# A helical minibinder against a YCII-related domain

The target is a YCII-related domain-containing protein from Saccharomonospora.

Target sequence: MYVVLLTYTAPLQEIDYALPDHVEWLAKQYEHEYLLASGRREAHLGEVLLARPMPRGKLDAVLASDPLALANLAHHEVIDFVVTRTAAQLRELNESITH

Starting binder, 87 residues: DLEEEIRYVRRRARRTRRRFRRAIRDLRREIRREPDPDSEDARYLRAELRVVKRLARKNRRVFKRALRELEREARQEERRRRRRRRR

The two are predicted to dock like this:
């Protein structure tokens, strides 16, 4: 499972012009069940994305197609982690359940 | 300064072109790795590839036009400077 830190690298005015394309891109990731959640970071630094387990190459390709990344308005940092505990609603994400 | 602006736009054009090439390469690789070419994942990746290719073409035209305009302005400014030196 992945935490993706999206950090803006341009003034917010330029981000705002590209934001509709980015929101459409996010909607596609939810439709294809690549993302579980996303949200704005404090102080307008950017966003956090929670991505389902997938091959890292696929995640990298999907993130590289983000309109903000393509336009050099943001960059992504990826933290890969193994899910060992979850809330009951998210039990399918627990990688330690092997029964 | 027009010359600085031209250099900045050229650097940005090169960086952006590299990002598009990388995204296209990565998408093509992942499409080839899909075990079922008719899956939802494969269709999604192909649709993304088409979008990225379209954006890459548009982006290249935008930078080409911007550079042409800046270079024209720089030549005009150089001609004005040479005329003033002759006086």
């Amino acid at each position: 499972m992945y935490v993706v830190l999206l950090t803006y690298t341009a003034p917010l005015q330029e981000i705002d012009y590209a934001l509709p394309d980015h929101v459409e891109w996010l909607a596609k990731q939810y439709e294809h069940e690549y993302l579980l959640a996303s949200g704005r970071r404090e102080a307008h630094l950017g966003e956090v994305l929670l991505a389902r387990p997938m091959p890292r190459g696929k995640l990298d390709a999907v993130l590289a197609s983000d309109p903000l990344a393509l336009a050099n308005l943001a960059h992504h940092e990826v933290i890969d982690f193994v899910v060992t505990r979850t809330a009951a609603q998210l039990r399918e994400l627990n990688e330690s359940i092997t029964h | 300064d027009l010359e600085e602006e031209i250099r900045y736009v050229r650097r940005r054009a090169r960086r952006t072109r590299r990002r598009f090439r990388r995204a296209i390469r990565d998408l093509r690789r992942e499409i080839r790795r899909e075990p079922d070419p008719d899956s939802e994942d494969a269709r999604y990746l192909r649709a993304e590839l088409r979008v990225v290719k379209r954006l890459a073409r548009k982006n290249r035209r935008v930078f080409k036009r911007a550079l042409r305009e800046l270079e024209r302005e720089a030549r005009q400014e150089e001609r004005r400077r040479r005329r003033r030196r002759r006086r």

The site is largely helical. One stretch of the target presents K28, Q29 and H32, followed by Y34 in a loop. Another runs from G57 and K58 through A61, A64 and S65 to L70 and the loop residue N72. The binder's first helix follows this second stretch, while its other helix reaches both.

All structures and binding changes here come from a computational model, and none is measured. Each mutant is compared with the working design, the best one so far.

## The polar contacts at target Y34 and N72

D41V alters an aspartate in the binder's second helix that hydrogen-bonds to target Y34 and forms a salt bridge with target K58. The predicted verdict is a greatly impaired binder, and the substitution is dropped. The model cannot place the mutant reliably. Valine can make neither polar interaction, which suggests that the carboxylate helps fix the binder's position.

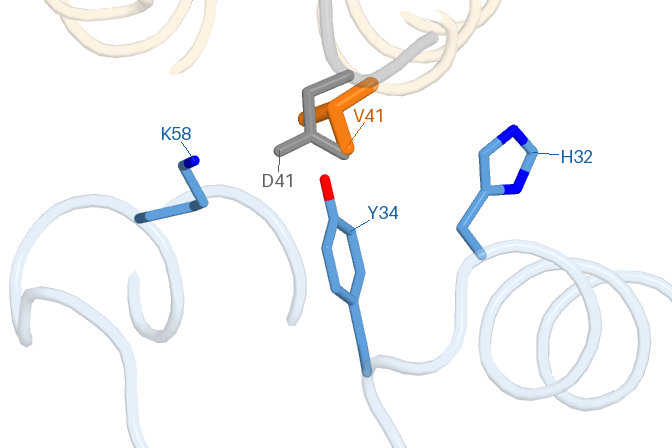
D41V, overlaid on the starting pose near target H32, Y34 and K58, with the old side chain gray, the new one orange and target residues blue. Only one of the repeated predictions is pictured each time, with dashes for its possible hydrogen bonds; some don't hold up in repeat predictions, and the text doesn't count them.

R19H+L27Y changes the first helix. Binder R19 hydrogen-bonds to target N72 and the backbone of A69, while binder L27 rests on target A61. The pair is predicted to be strongly destabilizing for binding and is discarded. No trustworthy pose emerges. Histidine may lack the necessary reach, or tyrosine may crowd the surface at A61, but the effects cannot be separated.

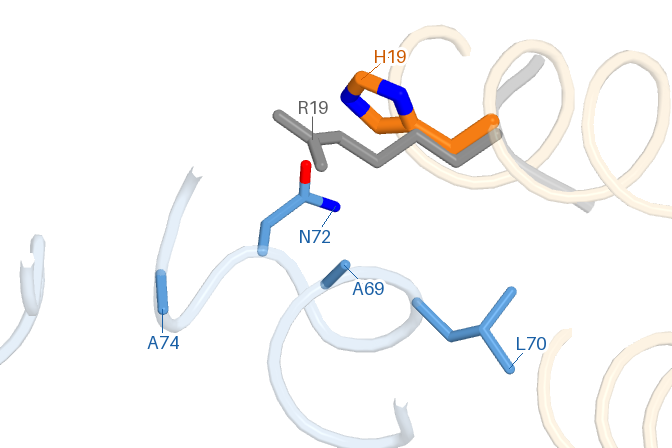
R19H, overlaid on the starting pose near target A69, L70, N72 and A74.

## The first helix along target A61 and L70

D26L replaces a binder aspartate lying against target A61. The computed effect is highly favorable, and this mutant becomes the working design. Leucine packs against both D60 and A61 of the target, although binder T16 loses its hydrogen bond to target N72. The likely explanation is that leucine suits the alanine's nonpolar surface and removes a negative charge from beside D60.

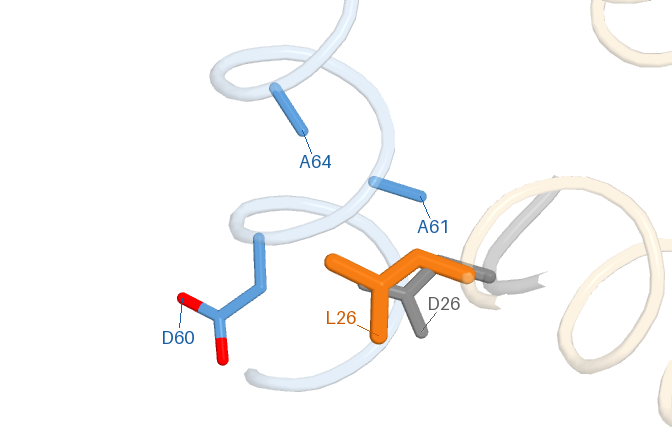
D26L beside target D60, A61 and A64.

In R19N+V62D, binder V62 has no lasting target contact. Binder R19, in the current model, lies against target L70 and N72 and hydrogen-bonds to N72 and the backbones of A69 and A74. The pair seems to help predicted binding, and both substitutions are kept. N19 retains the A69 bond and L70 packing, while binder D62 stays clear of the target. Elsewhere, binder R15 settles against N72 and binder D41 loses its packing on Y34. A compact amide evidently can serve at position 19, though neither substitution can be credited alone.

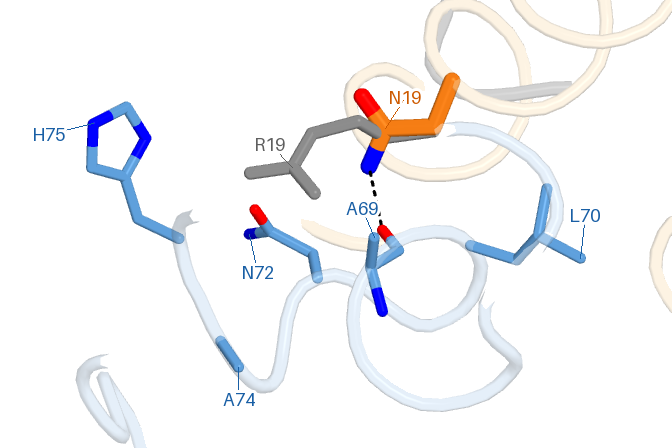
R19N near target A69, L70, N72, A74 and H75.

## The second helix facing target K28 to Y34

Y44H+E48L involves binder Y44, which hydrogen-bonds to target Q29 and lies against H32 and Y34, and binder E48, which forms a salt bridge with target K28. The binder's modelled grip tightens, and both changes join the working design. H44 preserves the tyrosine's contacts and also packs against K28. L48 gives up the salt bridge and meets target V62. Nonpolar packing may be worth more here than an exposed ion pair, but the smaller ring could also contribute.

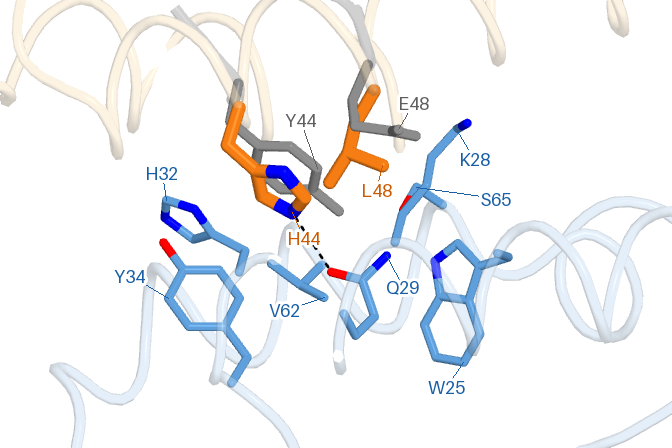
Y44H+E48L among target W25, K28, Q29, H32, Y34, V62 and S65.

## The margins and the outlying helix

F63H+R86V changes positions farther along the binder's second helix, neither in steady contact with the target. The prediction is an equivalent binder, so the working design stands. The new residues also stay out of the interface, which probably explains the result.

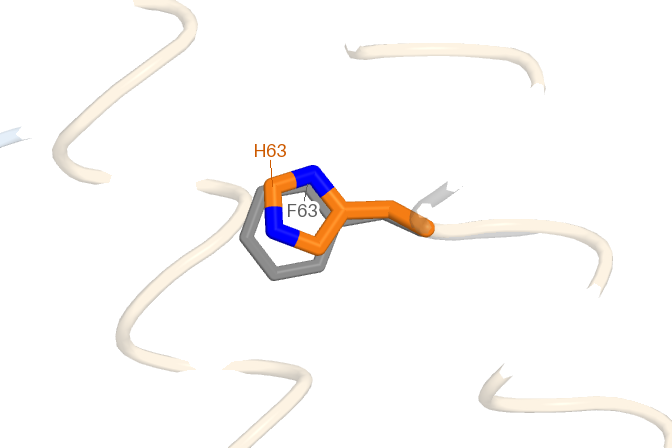
F63H, with no target residue near enough to draw.

E40S+A66F combines binder E40, which only grazes target H32, with binder A66, which makes no persistent contact. The pair is computed to be neutral for binding and is not retained. Serine still just brushes H32, and phenylalanine finds no partner. The charge at position 40 appears dispensable.

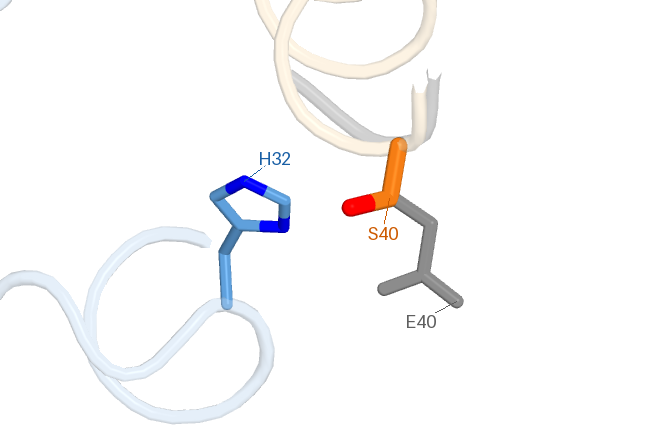
E40S beside target H32.

E40S+R86V pairs the same marginal position with the binder's noncontacting R86. It has essentially no predicted effect and is left out. S40 again skims H32 and V86 remains unengaged, consistent with neither position carrying much of the interface.

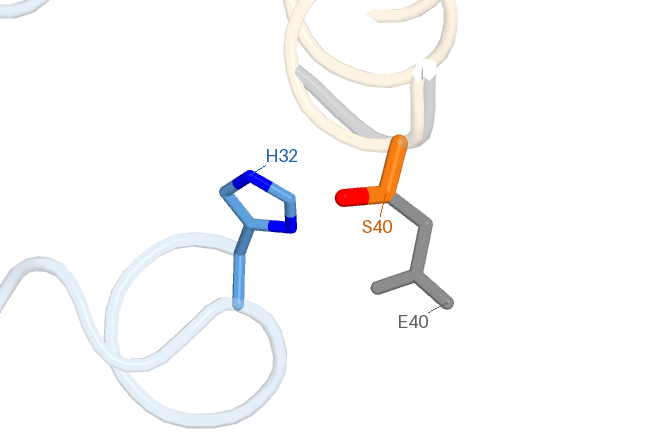
E40S, from the E40S+R86V mutant, near target H32.

T16S+F63H alters binder T16, which rests on target A71, along with the outlying F63. The pair seems not to matter for modelled binding and is not adopted. S16 only lightly touches target L70, A71 and N72, and H63 contacts nothing steadily. Binder Y8 gains a hydrogen bond to target E14, while binder N19 loses one to the L70 backbone. These shifts may offset each other, or each may count for little.

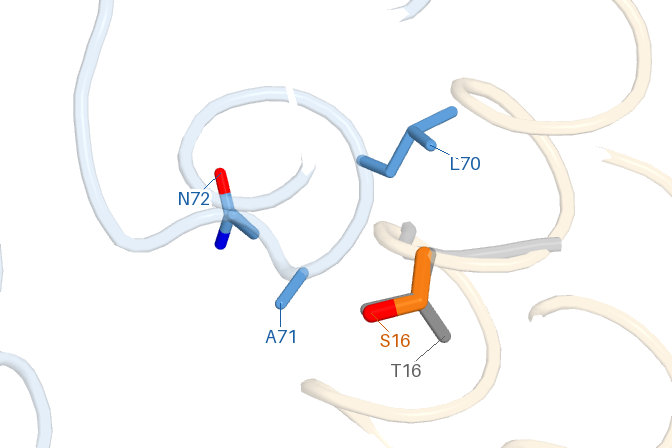
T16S near target L70, A71 and N72.

## The contact with target Q29

H44L+L45V changes binder H44, which hydrogen-bonds to target Q29 and packs against K28, H32 and Y34, and binder L45, which grazes target V62. The predicted grip loosens, and the pair is discarded. L44 keeps the packing but not the hydrogen bond, and V45 loses touch with the target. Binder D41 also trades a hydrogen bond to H32 for packing on Y34. Since tyrosine and histidine both bond to Q29, a polar ring plausibly suits position 44, although L45V may share responsibility.

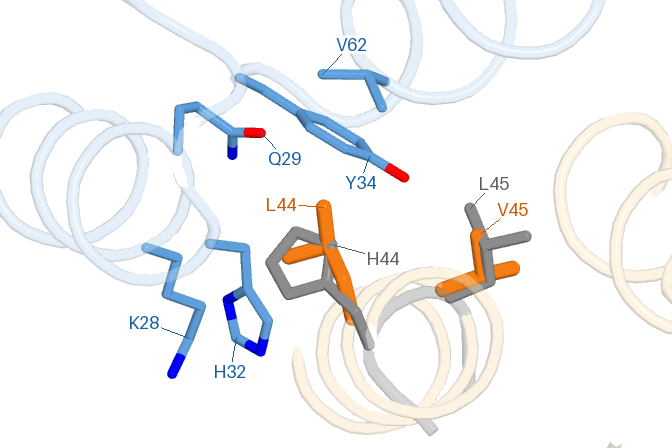
H44L+L45V near target K28, Q29, H32, Y34 and V62.

## Other positions on the second helix

A66F on its own enlarges a binder residue with no regular target contact. The model returns an equivalent binder, and alanine stays. The ring apparently sits too far away to add packing.

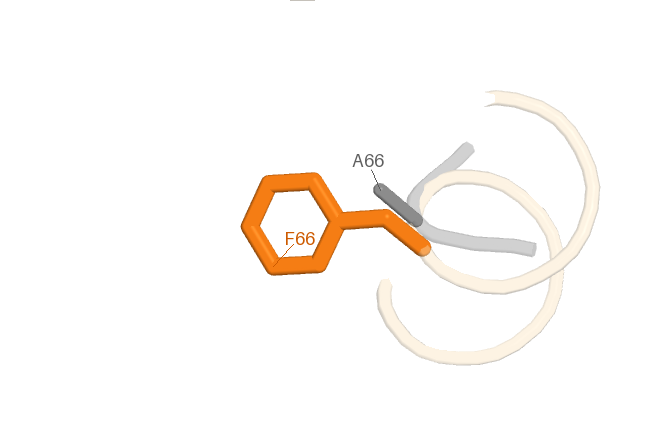
A66F, with no target residue within drawing range.

K53I replaces a binder lysine that does not steadily engage the target. The change is predicted to be neutral for binding and is not kept. Isoleucine makes no contact either, so the added hydrophobicity presumably has nothing to act on.

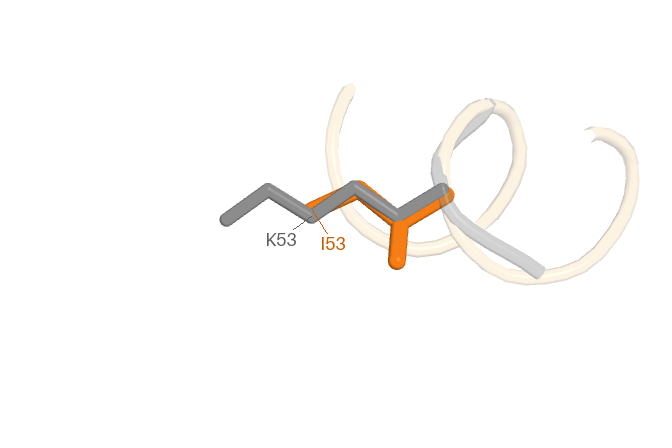
K53I, with no target residue close enough to show.

## The stretch from target G57 to L70

N19Q lengthens the binder amide that packs on target L70 and hydrogen-bonds to the backbones of A69 and L70. The computed effect is negligible, and asparagine remains. Glutamine keeps the packing without the hydrogen bonds, which suggests that those bonds are not essential.

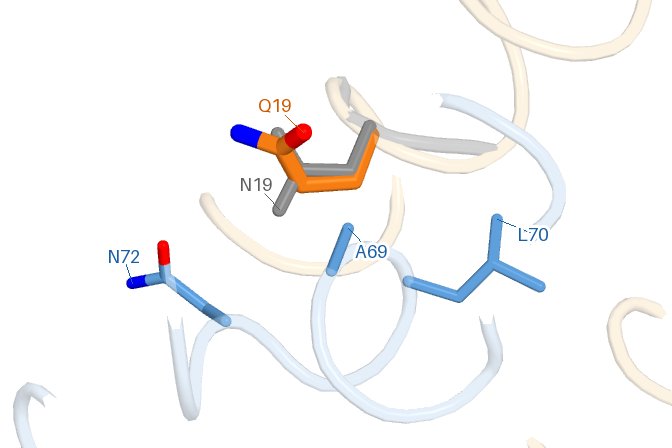
N19Q beside target A69, L70 and N72.

L26Y+E30Y alters binder L26, resting on target A61, and binder E30, lying across target G57 and K58. The pair seems to hurt predicted binding badly and is dropped. The tyrosines touch the same residues as their predecessors, but binder E34 loses its salt bridge to K58. The rings may be too bulky for this surface, and removing E30's charge beside the lysine may add to the cost. Their separate contributions are unknown.

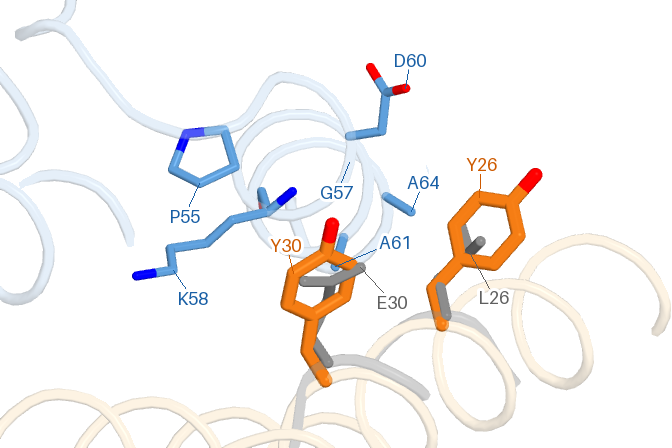
L26Y+E30Y against target P55, G57, K58, D60, A61 and A64.

## The binder's tail

R86V, taken alone, changes an arginine near the binder's C-terminus with no sustained target contact. The modelled grip stays as it was, and the substitution is not adopted. Valine is likewise away from the interface, in keeping with the paired mutants containing it.

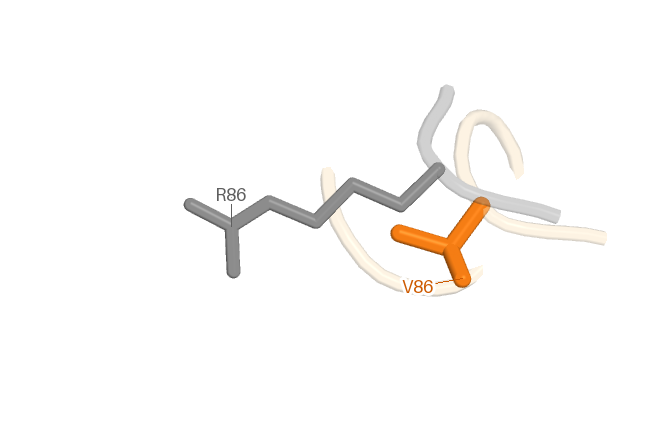
R86V, with no target residue nearby to display.

## The surface at target S65, L70 and N72

R15N+V52Y changes binder R15, which lies against target N72, and binder V52, which packs on target S65 and L70. The predicted verdict is a much poorer binder, and the pair is not kept. N15 scarcely reaches N72, while Y52 retains the packing and hydrogen-bonds to the S65 backbone. Binder N19 gains a bond to N72 and D41 packs on Y34, but binder T16 and L48 lose their packing on target A71 and V62. The large ring may push the helices out of position, though shortening R15 could also matter.

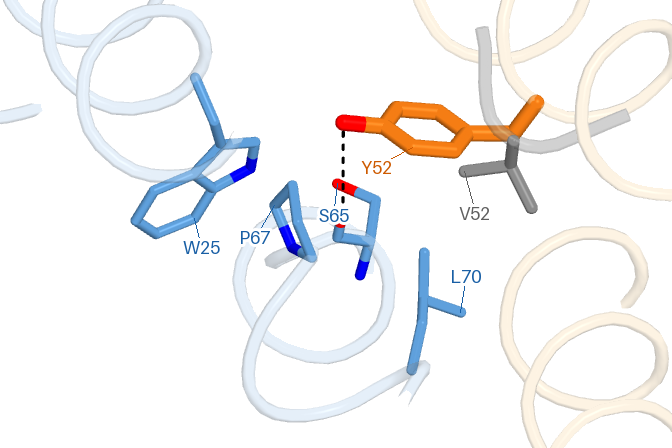
V52Y among target W25, S65, P67 and L70.

## What the target asks of a binder

The best design overall carries R19N+D26L+Y44H+E48L+V62D. It has a confidently modelled interface and is predicted to bind far better than the starting design.

Final sequence: DLEEEIRYVRRRARRTRRNFRRAIRLLRREIRREPDPDSEDARHLRALLRVVKRLARKNRRDFKRALRELEREARQEERRRRRRRRR

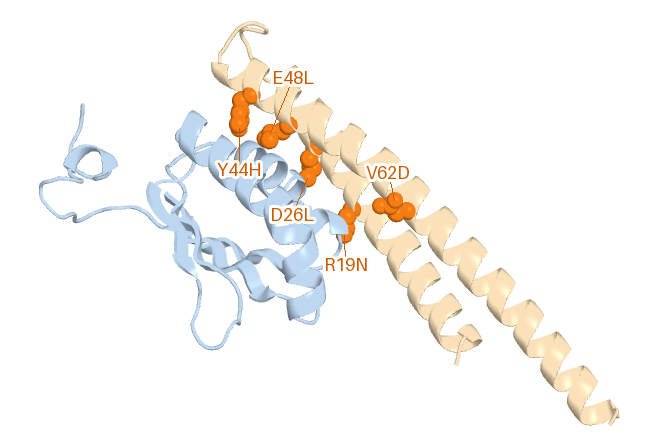
The final complex, with the target pale blue, the binder pale orange and side chains that differ from the start shown as orange spheres.

The predictions favor moderately sized nonpolar side chains along the target's A61 to L70 surface. Leucine at binder position 26 is the clearest gain, being the only improvement isolated in a single mutant. Binder A23, L27, L48 and V52 extend that packing, with F20 against target L70.

Polar groups complete the fit. The models favor aspartate at binder position 41, facing target H32, Y34 and K58, and a hydrogen-bonding ring such as histidine at 44, facing Q29. Binder E30 and E34 place negative charge near K58, and either amide serves at 19.

The predictions argue against making position 41 nonpolar and, less certainly because the changes come in pairs, against leucine at 44 or tyrosine at 26, 27, 30 or 52. The substitutions tried at binder positions 16, 40, 53, 63, 66 and 86 offer no predicted advantage.